# Mutating a nanobody against 6-pyruvoyltetrahydropterin synthase

The target, 6-pyruvoyltetrahydropterin synthase from Cyanidiaceae: MVCYKKPVVELSRVETFSACHCLRVGELTLEENTKLFGKCARRHGHNYVLEVTVRGPLDAQTGMVLDMRLLKDTIEEHVLQRLDHSSIDEELEEFSGSAASETTGRAPATTENLAVAIWERLRPHLGVYLYRVRLWETDKNAVTFYGDYESDAHSGCVGQEHGLNSPVVNRATH

The starting binder, a 113-residue nanobody: EVQLVESGGGVVQPGGSLRLSCVASRIDVRYYLMAWYRQTPGNQRDWLATINEDGDLYYADSVKGRFTVSRDNAKNTVYLQMNSLRPEDTALYYCRDLRFSYWGQGTLVTVSS

Predicted structure:
């Protein structure tokens, strides 16, 4: 008898939102950005589909990974309120950081960078249960992020650990 | 039956400090995501800080550097140490389990100028 090794289960919530963006390096002209990003340098919109997956062992008392209503409300409060009906490149700090701060510039508002931003906004509220963010920009183009970052040995970042002594990427739950 | 009971609120001068406690029953704070929120009248509860099962700490920008979340497993208690308090920190403070969404009743902090 296994003394109650709990099943590990994934729980997903799908949401939709509409937002616009343009891809820019903020110091460049429209012509220069168009050379880099093509038509995406001009403002355009998408109807995104967002799937957030949590994963963990079932709780013995509740039979759940976590409360589905909590997952729904977390996504609404920390993601959808900022993104839905927004100009992503102007309204999210990850993409609009043109303040006098000493940043080296801001990331372009690509779907890849948006998926990472969504992950990081959810992580304080879902913790170790956050497993996957998947984001469709169109019905054919999807980005999937599992929270993995390059290890210190690969990124050139010295002295930082990206996980709990994991010998691989900084997620323990693949 | 899960209960979260906050305490340690009170009146403090600007620049002062308080430590809030959240004592849990019927859950073990080691194995749950525990968070602190605050609420002013007419507003939603705002997230402040989280301590996760691995001991990782997360803070809202508004309190980063001034507030510290911690836990004492022997007492089944989560703490919020609040330093350099400002009048805008005046609020009702709650702890919350972020797995099943149990809330405490709250403890009032007043920072009088």
């Amino acid at each position: 008898m296994v003394c109650y090794k709990k099943p590990v289960v994934e729980l997903s919530r799908v949401e939709t939102f509409s937002a616009c963006h343009c891809l820019r390096v903020g110091e460049l002209t429209l012509e220069e950005n168009t050379k880099l990003f093509g038509k995406c340098a001009r403002r355009h919109g998408h109807n995104y589909v967002l799937e957030v997956t949590v994963r963990g062992p079932l709780d013995a008392q509740t039979g759940m990974v976590l409360d589905m209503r909590l997952l729904k409300d977390t996504i609404e409060e920390h993601v959808l309120q900022r993104l839905d009906h927004s100009s992503i490149d102007e309204e999210l700090e990850e993409f609009s950081g043109s303040a006098a701060s000493e940043t080296t510039g801001r990331a372009p508002a690509t779907t890849e960078n948006l998926a990472v931003a969504i992950w990081e906004r959810l992580r304080p509220h879902l913790g170790v249960y956050l497993y996957r963010v998947r984001l469709w920009e169109t019905d054919k183009n999807a980005v999937t992020f599992y929270g993995d970052y390059e290890s210190d040995a690969h990124s050139g970042c010295v002295g930082q650990e990206h996980g709990l002594n994991s010998p691989v990427v900084n997620r323990a739950t693949h | 039956e899960v209960q979260l009971v906050e305490s340690g609120g009170g009146v403090v001068q600007p620049g002062g400090s308080l430590r809030l406690s959240c004592v849990a029953s019927r859950i073990d704070v080691r194995y749950y995501l525990m968070a602190w929120y605050r609420q002013t009248p007419g507003n939603q509860r705002d997230w402040l800080a989280t301590i996760n099962e691995d001991g990782d700490l997360y803070y809202a920008d508004s309190v980063k550097g001034r507030f510290t979340v911690s836990r004492d497993n022997a007492k089944n208690t989560v703490y919020l140490q609040m330093n350099s308090l400002r009048p805008e920190d005046t609020a009702l403070y709650y702890c919350r389990d972020l797995r099943f969404s149990y809330w405490g009743q709250g403890t009032l902090v007043t920072v009088s100028s």

The site comprises two stretches of the target, P57 to L70 and R123 to Y129, with most contacts falling on loops. The binder's CDR3 loop reaches both, while CDR1, CDR2 and framework residue W47 mainly meet the second. Numbering is sequential along each chain and follows no antibody scheme. All structures and binding effects here come from computation, not measurement.

## Candidate 1: R99M

With R99M, the binder is expected to bind far less tightly than the starting design. In CDR3, R99 forms a salt bridge with target D59 and hydrogen bonds with Y129 and the backbone of P57, V65 and D67. Methionine lacks the charged, hydrogen-bonding tip, which this design probably relies on, and the variant cannot be placed reliably on the target.

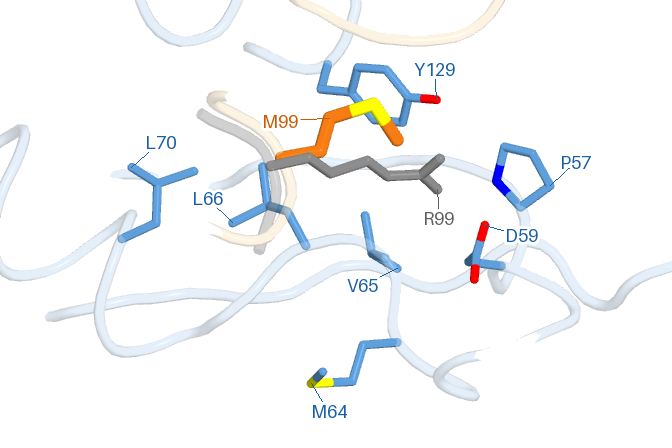
R99M near target P57, D59, V65 and Y129, with the old side chain gray, the new one orange and target residues blue. Each close-up shows one of several predicted models, with close polar atoms joined by dashes; a bond that most other predictions lack is treated as absent in the text.

## Candidate 2: T50I and F100L

Carrying T50I and F100L, the binder is predicted to be greatly impaired in binding relative to the running best. T50 in CDR2 hydrogen-bonds to the backbone of target P124, and F100 in CDR3 lies against target D59, T62, M64 and L66. A hydroxyl and an aromatic ring vanish together, and no clear binding mode remains. Either loss could be responsible.

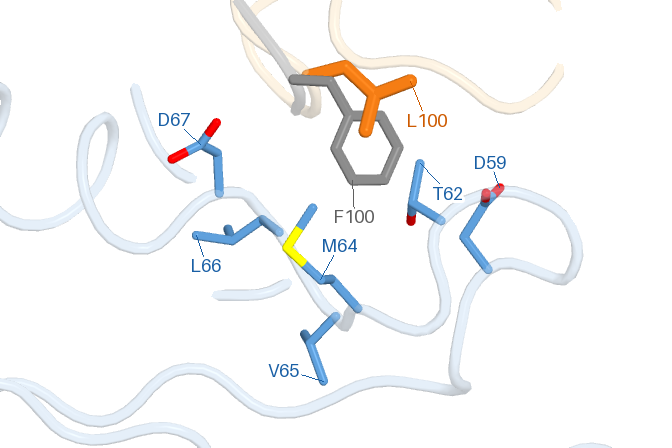
F100L, laid onto the earlier design's pose, near target D59, T62, M64 and L66.

## Candidate 3: D56E

When the binder is modified through D56E, its computed affinity holds about steady. D56 in CDR2 has no lasting target contact, whereas the longer glutamate reaches target R123. The new salt bridge brings no evident gain, perhaps because water competes for the charges, and the mutation is set aside.

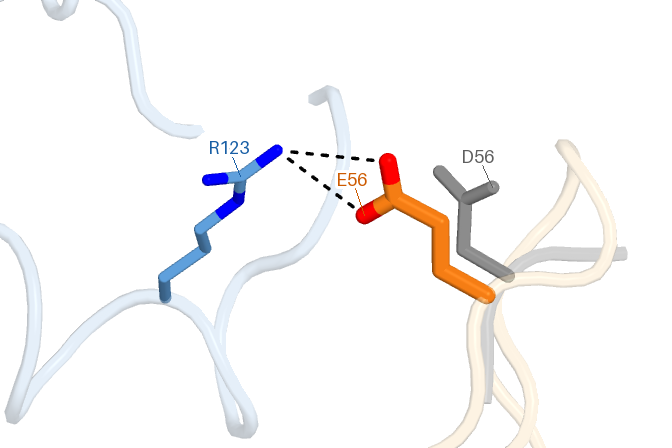
D56E beside target R123.

## Candidate 4: Y32E and F100Y

For Y32E with F100Y, the prediction is that binding is sharply down. Y32 in CDR1 hydrogen-bonds to target D59, which glutamate might repel, while F100Y adds a hydroxyl to a contacting ring. The modelled complex is too uncertain to separate these effects.

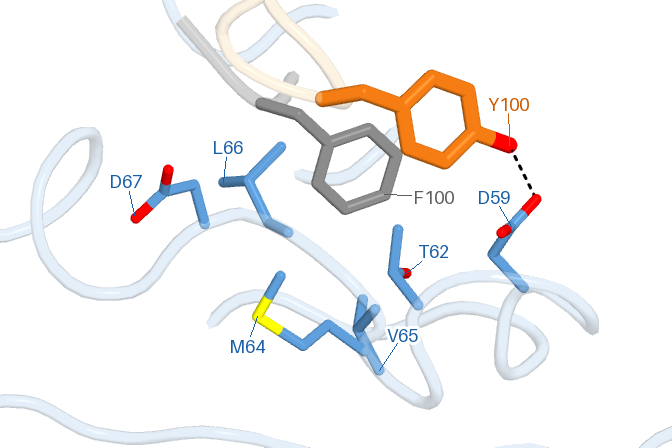
F100Y with target D59, T62, M64 and L66.

## Candidate 5: D54F and R96Y

In the variant with D54F and R96Y, the binder's predicted hold on the target is much weaker. D54 in CDR2 only grazes target V128, as R96 in CDR3 does target L70. Both charges give way to aromatic rings, and no dependable arrangement emerges. Such faint contacts do not explain the loss.

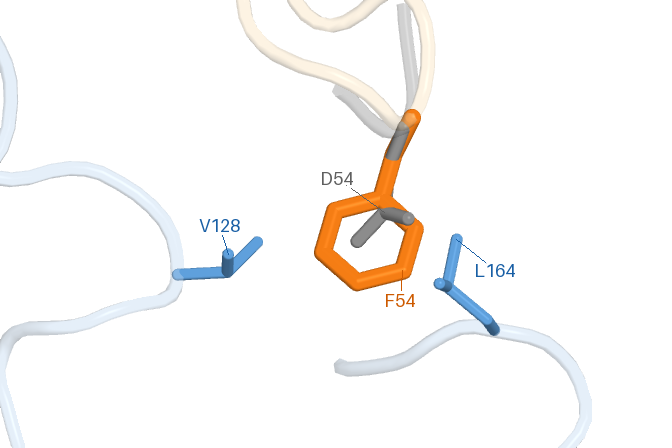
D54F, laid onto the earlier design's pose, near target V128 and L164.

## Candidate 6: L98I

With L98I, the binder is expected to bind far less tightly. L98 in CDR3 rests against target H125, but the variant's position is unresolved. Isoleucine has the same size and branches closer to the backbone, which suggests that shape matters here.

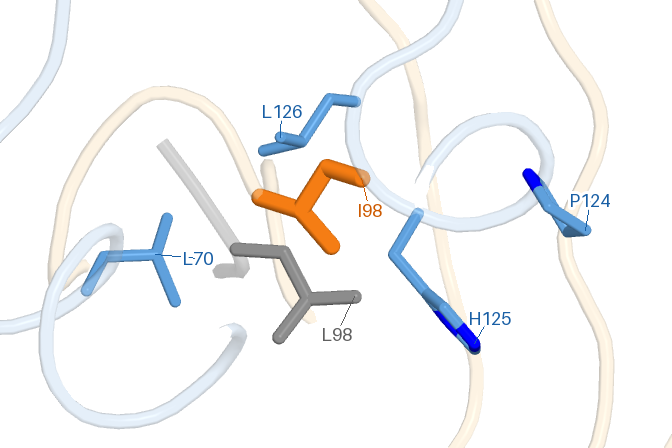
L98I near target L70, P124, H125 and L126.

## Candidate 7: F100Y

Carrying F100Y alone, the binder is severely impaired in predicted binding. The phenylalanine contacts around target M64 and L66 give way to an uncertain fit. The added hydroxyl may crowd this partly nonpolar patch or be costly to bury, and it could suffice to explain candidate 4.

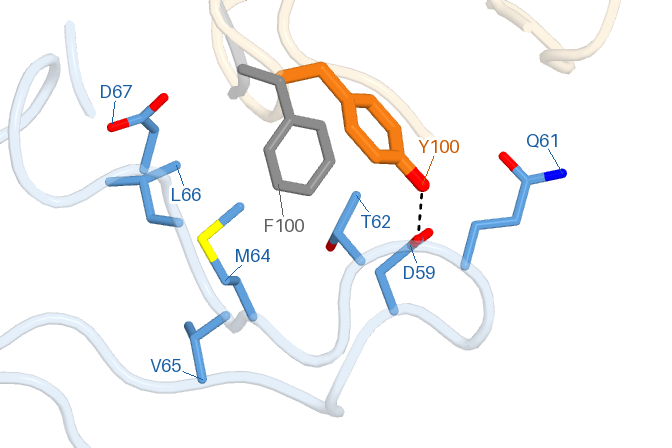
F100Y among target D59, Q61, T62, M64 and L66.

## Candidate 8: Y58F and F100Y

When Y58F and F100Y modify the binder, its computed affinity falls steeply. Y58F removes the CDR2 hydroxyl available to bond with target R123, and the complex is again poorly defined. Since F100Y alone causes a large loss, this says little about Y58F. The starting design remains the running best.

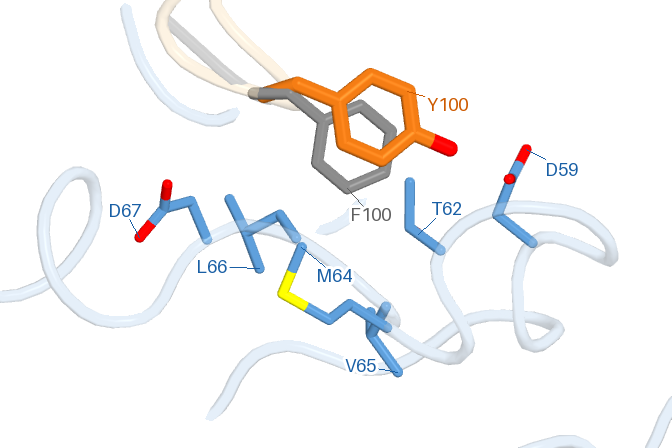
F100Y beside target D59, T62, M64, L66 and D67.

## Candidate 9: N52S

The call for N52S is that predicted binding is up. Neither asparagine nor serine at this CDR2 position keeps a stable target contact, so contacts do not explain the gain. The smaller side chain may suit the loop's conformation. This candidate becomes the running best.

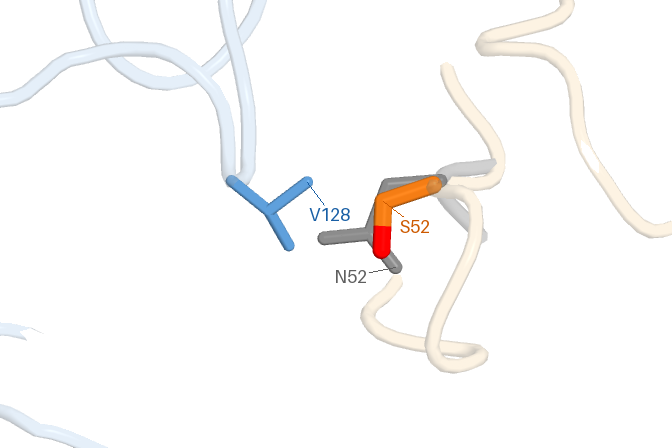
N52S near target V128.

## Candidate 10: D56E and S101G

In the variant with D56E and S101G, the binder's modelled hold is stronger. E56 makes no persistent target contact this time, and CDR3 position 101 only brushes target L70 before and after. Glycine might relax the loop, but neither mutation is tested alone alongside S52. Both join the running best.

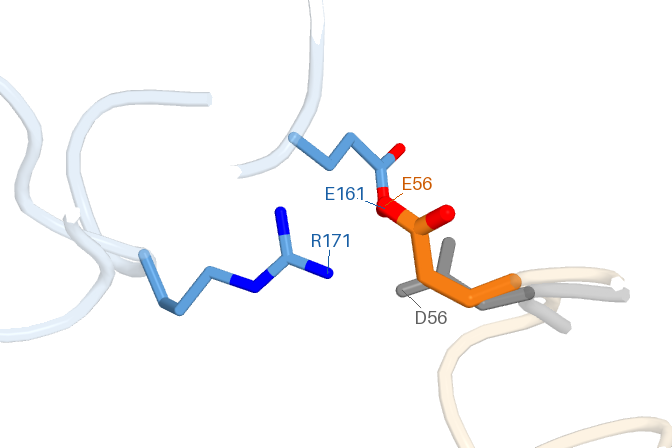
D56E with target E161 and R171.

## Candidate 11: R99M

With R99M on the new running best, the binder is expected to bind less tightly. Methionine keeps the backbone hydrogen bond to target D67 and still touches Y129. It loses contact with target L66 and hydrogen bonds to P57, M64, V65 and Y129. Binder L33 trades target H125 for Y129, apparently without making up the difference, and R99 stays.

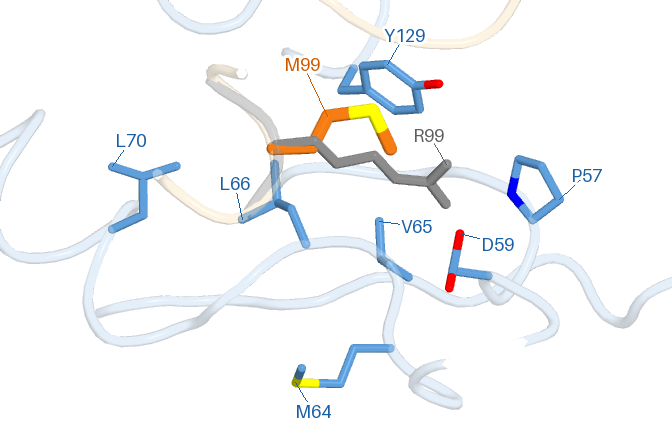
R99M among target P57, M64, V65, L66 and Y129.

## Candidate 12: L98V and R99E

Carrying L98V and R99E, the binder is predicted to be greatly impaired in binding. Valine shortens the side chain that meets target H125 and branches early, like isoleucine. Glutamate puts a negative charge near target D59. Either could be harmful, but there is no trustworthy structure to consult.

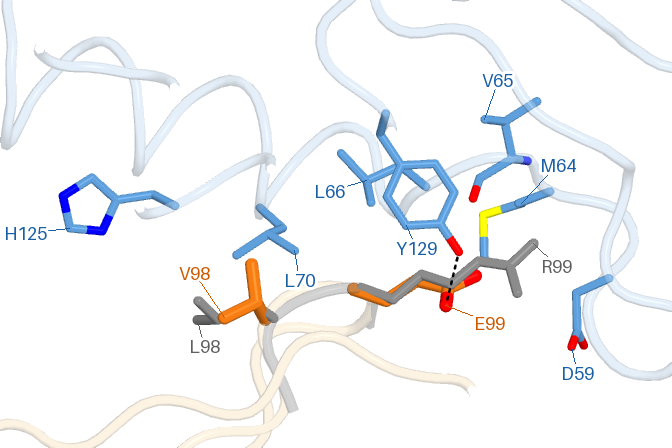
L98V and R99E near target D59, L66, H125 and Y129.

## Candidate 13: R99I and F100H

When the binder is modified through R99I and F100H, its computed affinity falls a long way. Isoleucine cannot supply arginine's side-chain hydrogen bonds, and histidine offers target M64 and L66 a smaller, more polar ring. The variant finds no convincing placement, and the two effects cannot be told apart.

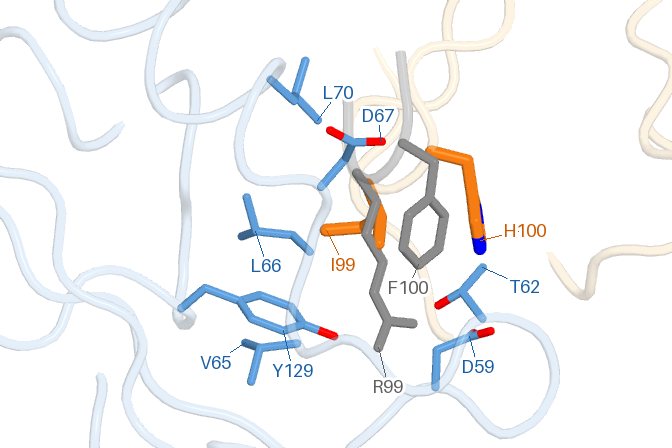
R99I and F100H near target D59, T62, L66 and Y129.

## Candidate 14: E53P and R99M

For E53P with R99M, the prediction is that binding is far up. In CDR2, E53 touches target V128, whereas proline nestles against both V128 and Y129. Neighbouring binder residue S52 gains a hydrogen bond to the V128 backbone. Binder M99 contacts target L66 and Y129 and keeps the backbone bond to D67. Binder L33 leaves target H125 and G127 for Y129, and binder Y58 loses its hydrogen bond to target R123.

This candidate differs from candidate 11 only by E53P, so proline accounts for the reversal when M99 is present. It plausibly stiffens CDR2 and completes a nonpolar cluster around target Y129. Whether M99 outperforms arginine alongside proline is untested. Both mutations enter the running best.

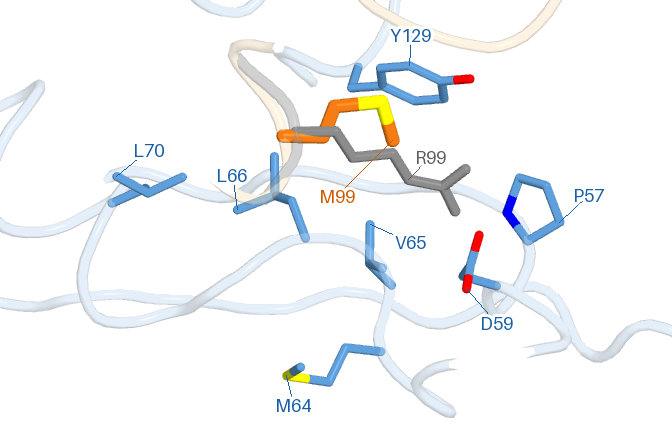
R99M with target D59, V65, L66 and Y129.

## Candidate 15: P53V and Y58F

In the variant with P53V and Y58F, the binder's predicted hold is weaker. Valine retains contact with target Y129 but loses V128, while F58 lies against target R123 and P124 as tyrosine does. Binder E56 gains a salt bridge to R123 without rescuing the design. Losing proline is a plausible cause, though it is not isolated, and neither mutation is kept.

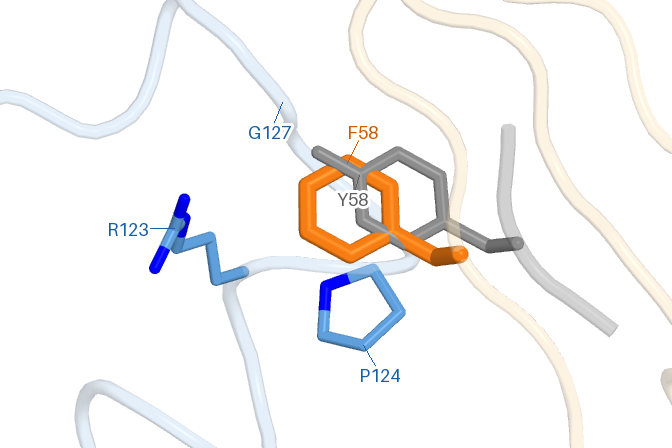
Y58F near target R123, P124 and G127.

## The resulting design

The overall best is candidate 14, which carries N52S, E53P, D56E, R99M and S101G. Its interface is modelled with confidence, and it is predicted to bind far more tightly than the starting design.

Its sequence: EVQLVESGGGVVQPGGSLRLSCVASRIDVRYYLMAWYRQTPGNQRDWLATISPDGELYYADSVKGRFTVSRDNAKNTVYLQMNSLRPEDTALYYCRDLMFGYWGQGTLVTVSS

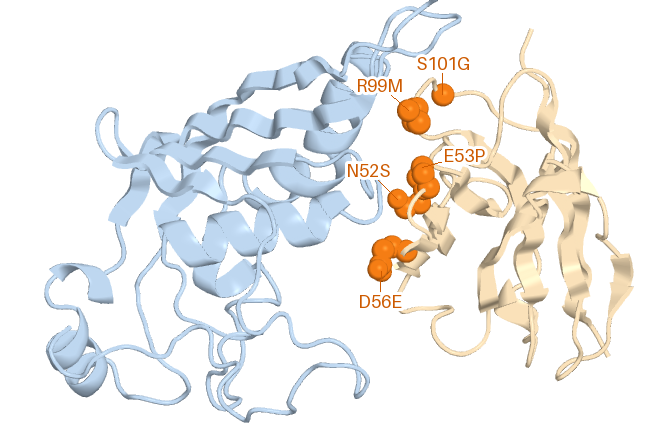
The final complex, with the target pale blue, the binder pale orange and side chains that differ from the start as orange spheres.

## What this target wants from a binder

The predictions favor nonpolar side chains around target Y129, supplied by binder L33, P53 and M99, with a small polar S52 bonding to the target backbone at V128. Without P53, they prefer arginine to methionine at position 99. They also favor leucine at 98 against target H125 and phenylalanine at 100 against target M64 and L66. Binder Y32 and T50 provide hydrogen bonds, and W47 and Y58 aromatic contacts, though none is tested alone.

The clearest mutations to avoid are L98I and F100Y. Leucine or histidine at 100, glutamate at 32 or 99, and aromatic rings at 54 and 96 are also suspect, but only on the evidence of paired mutations. An extra salt bridge to target R123 is not, by itself, predicted to help.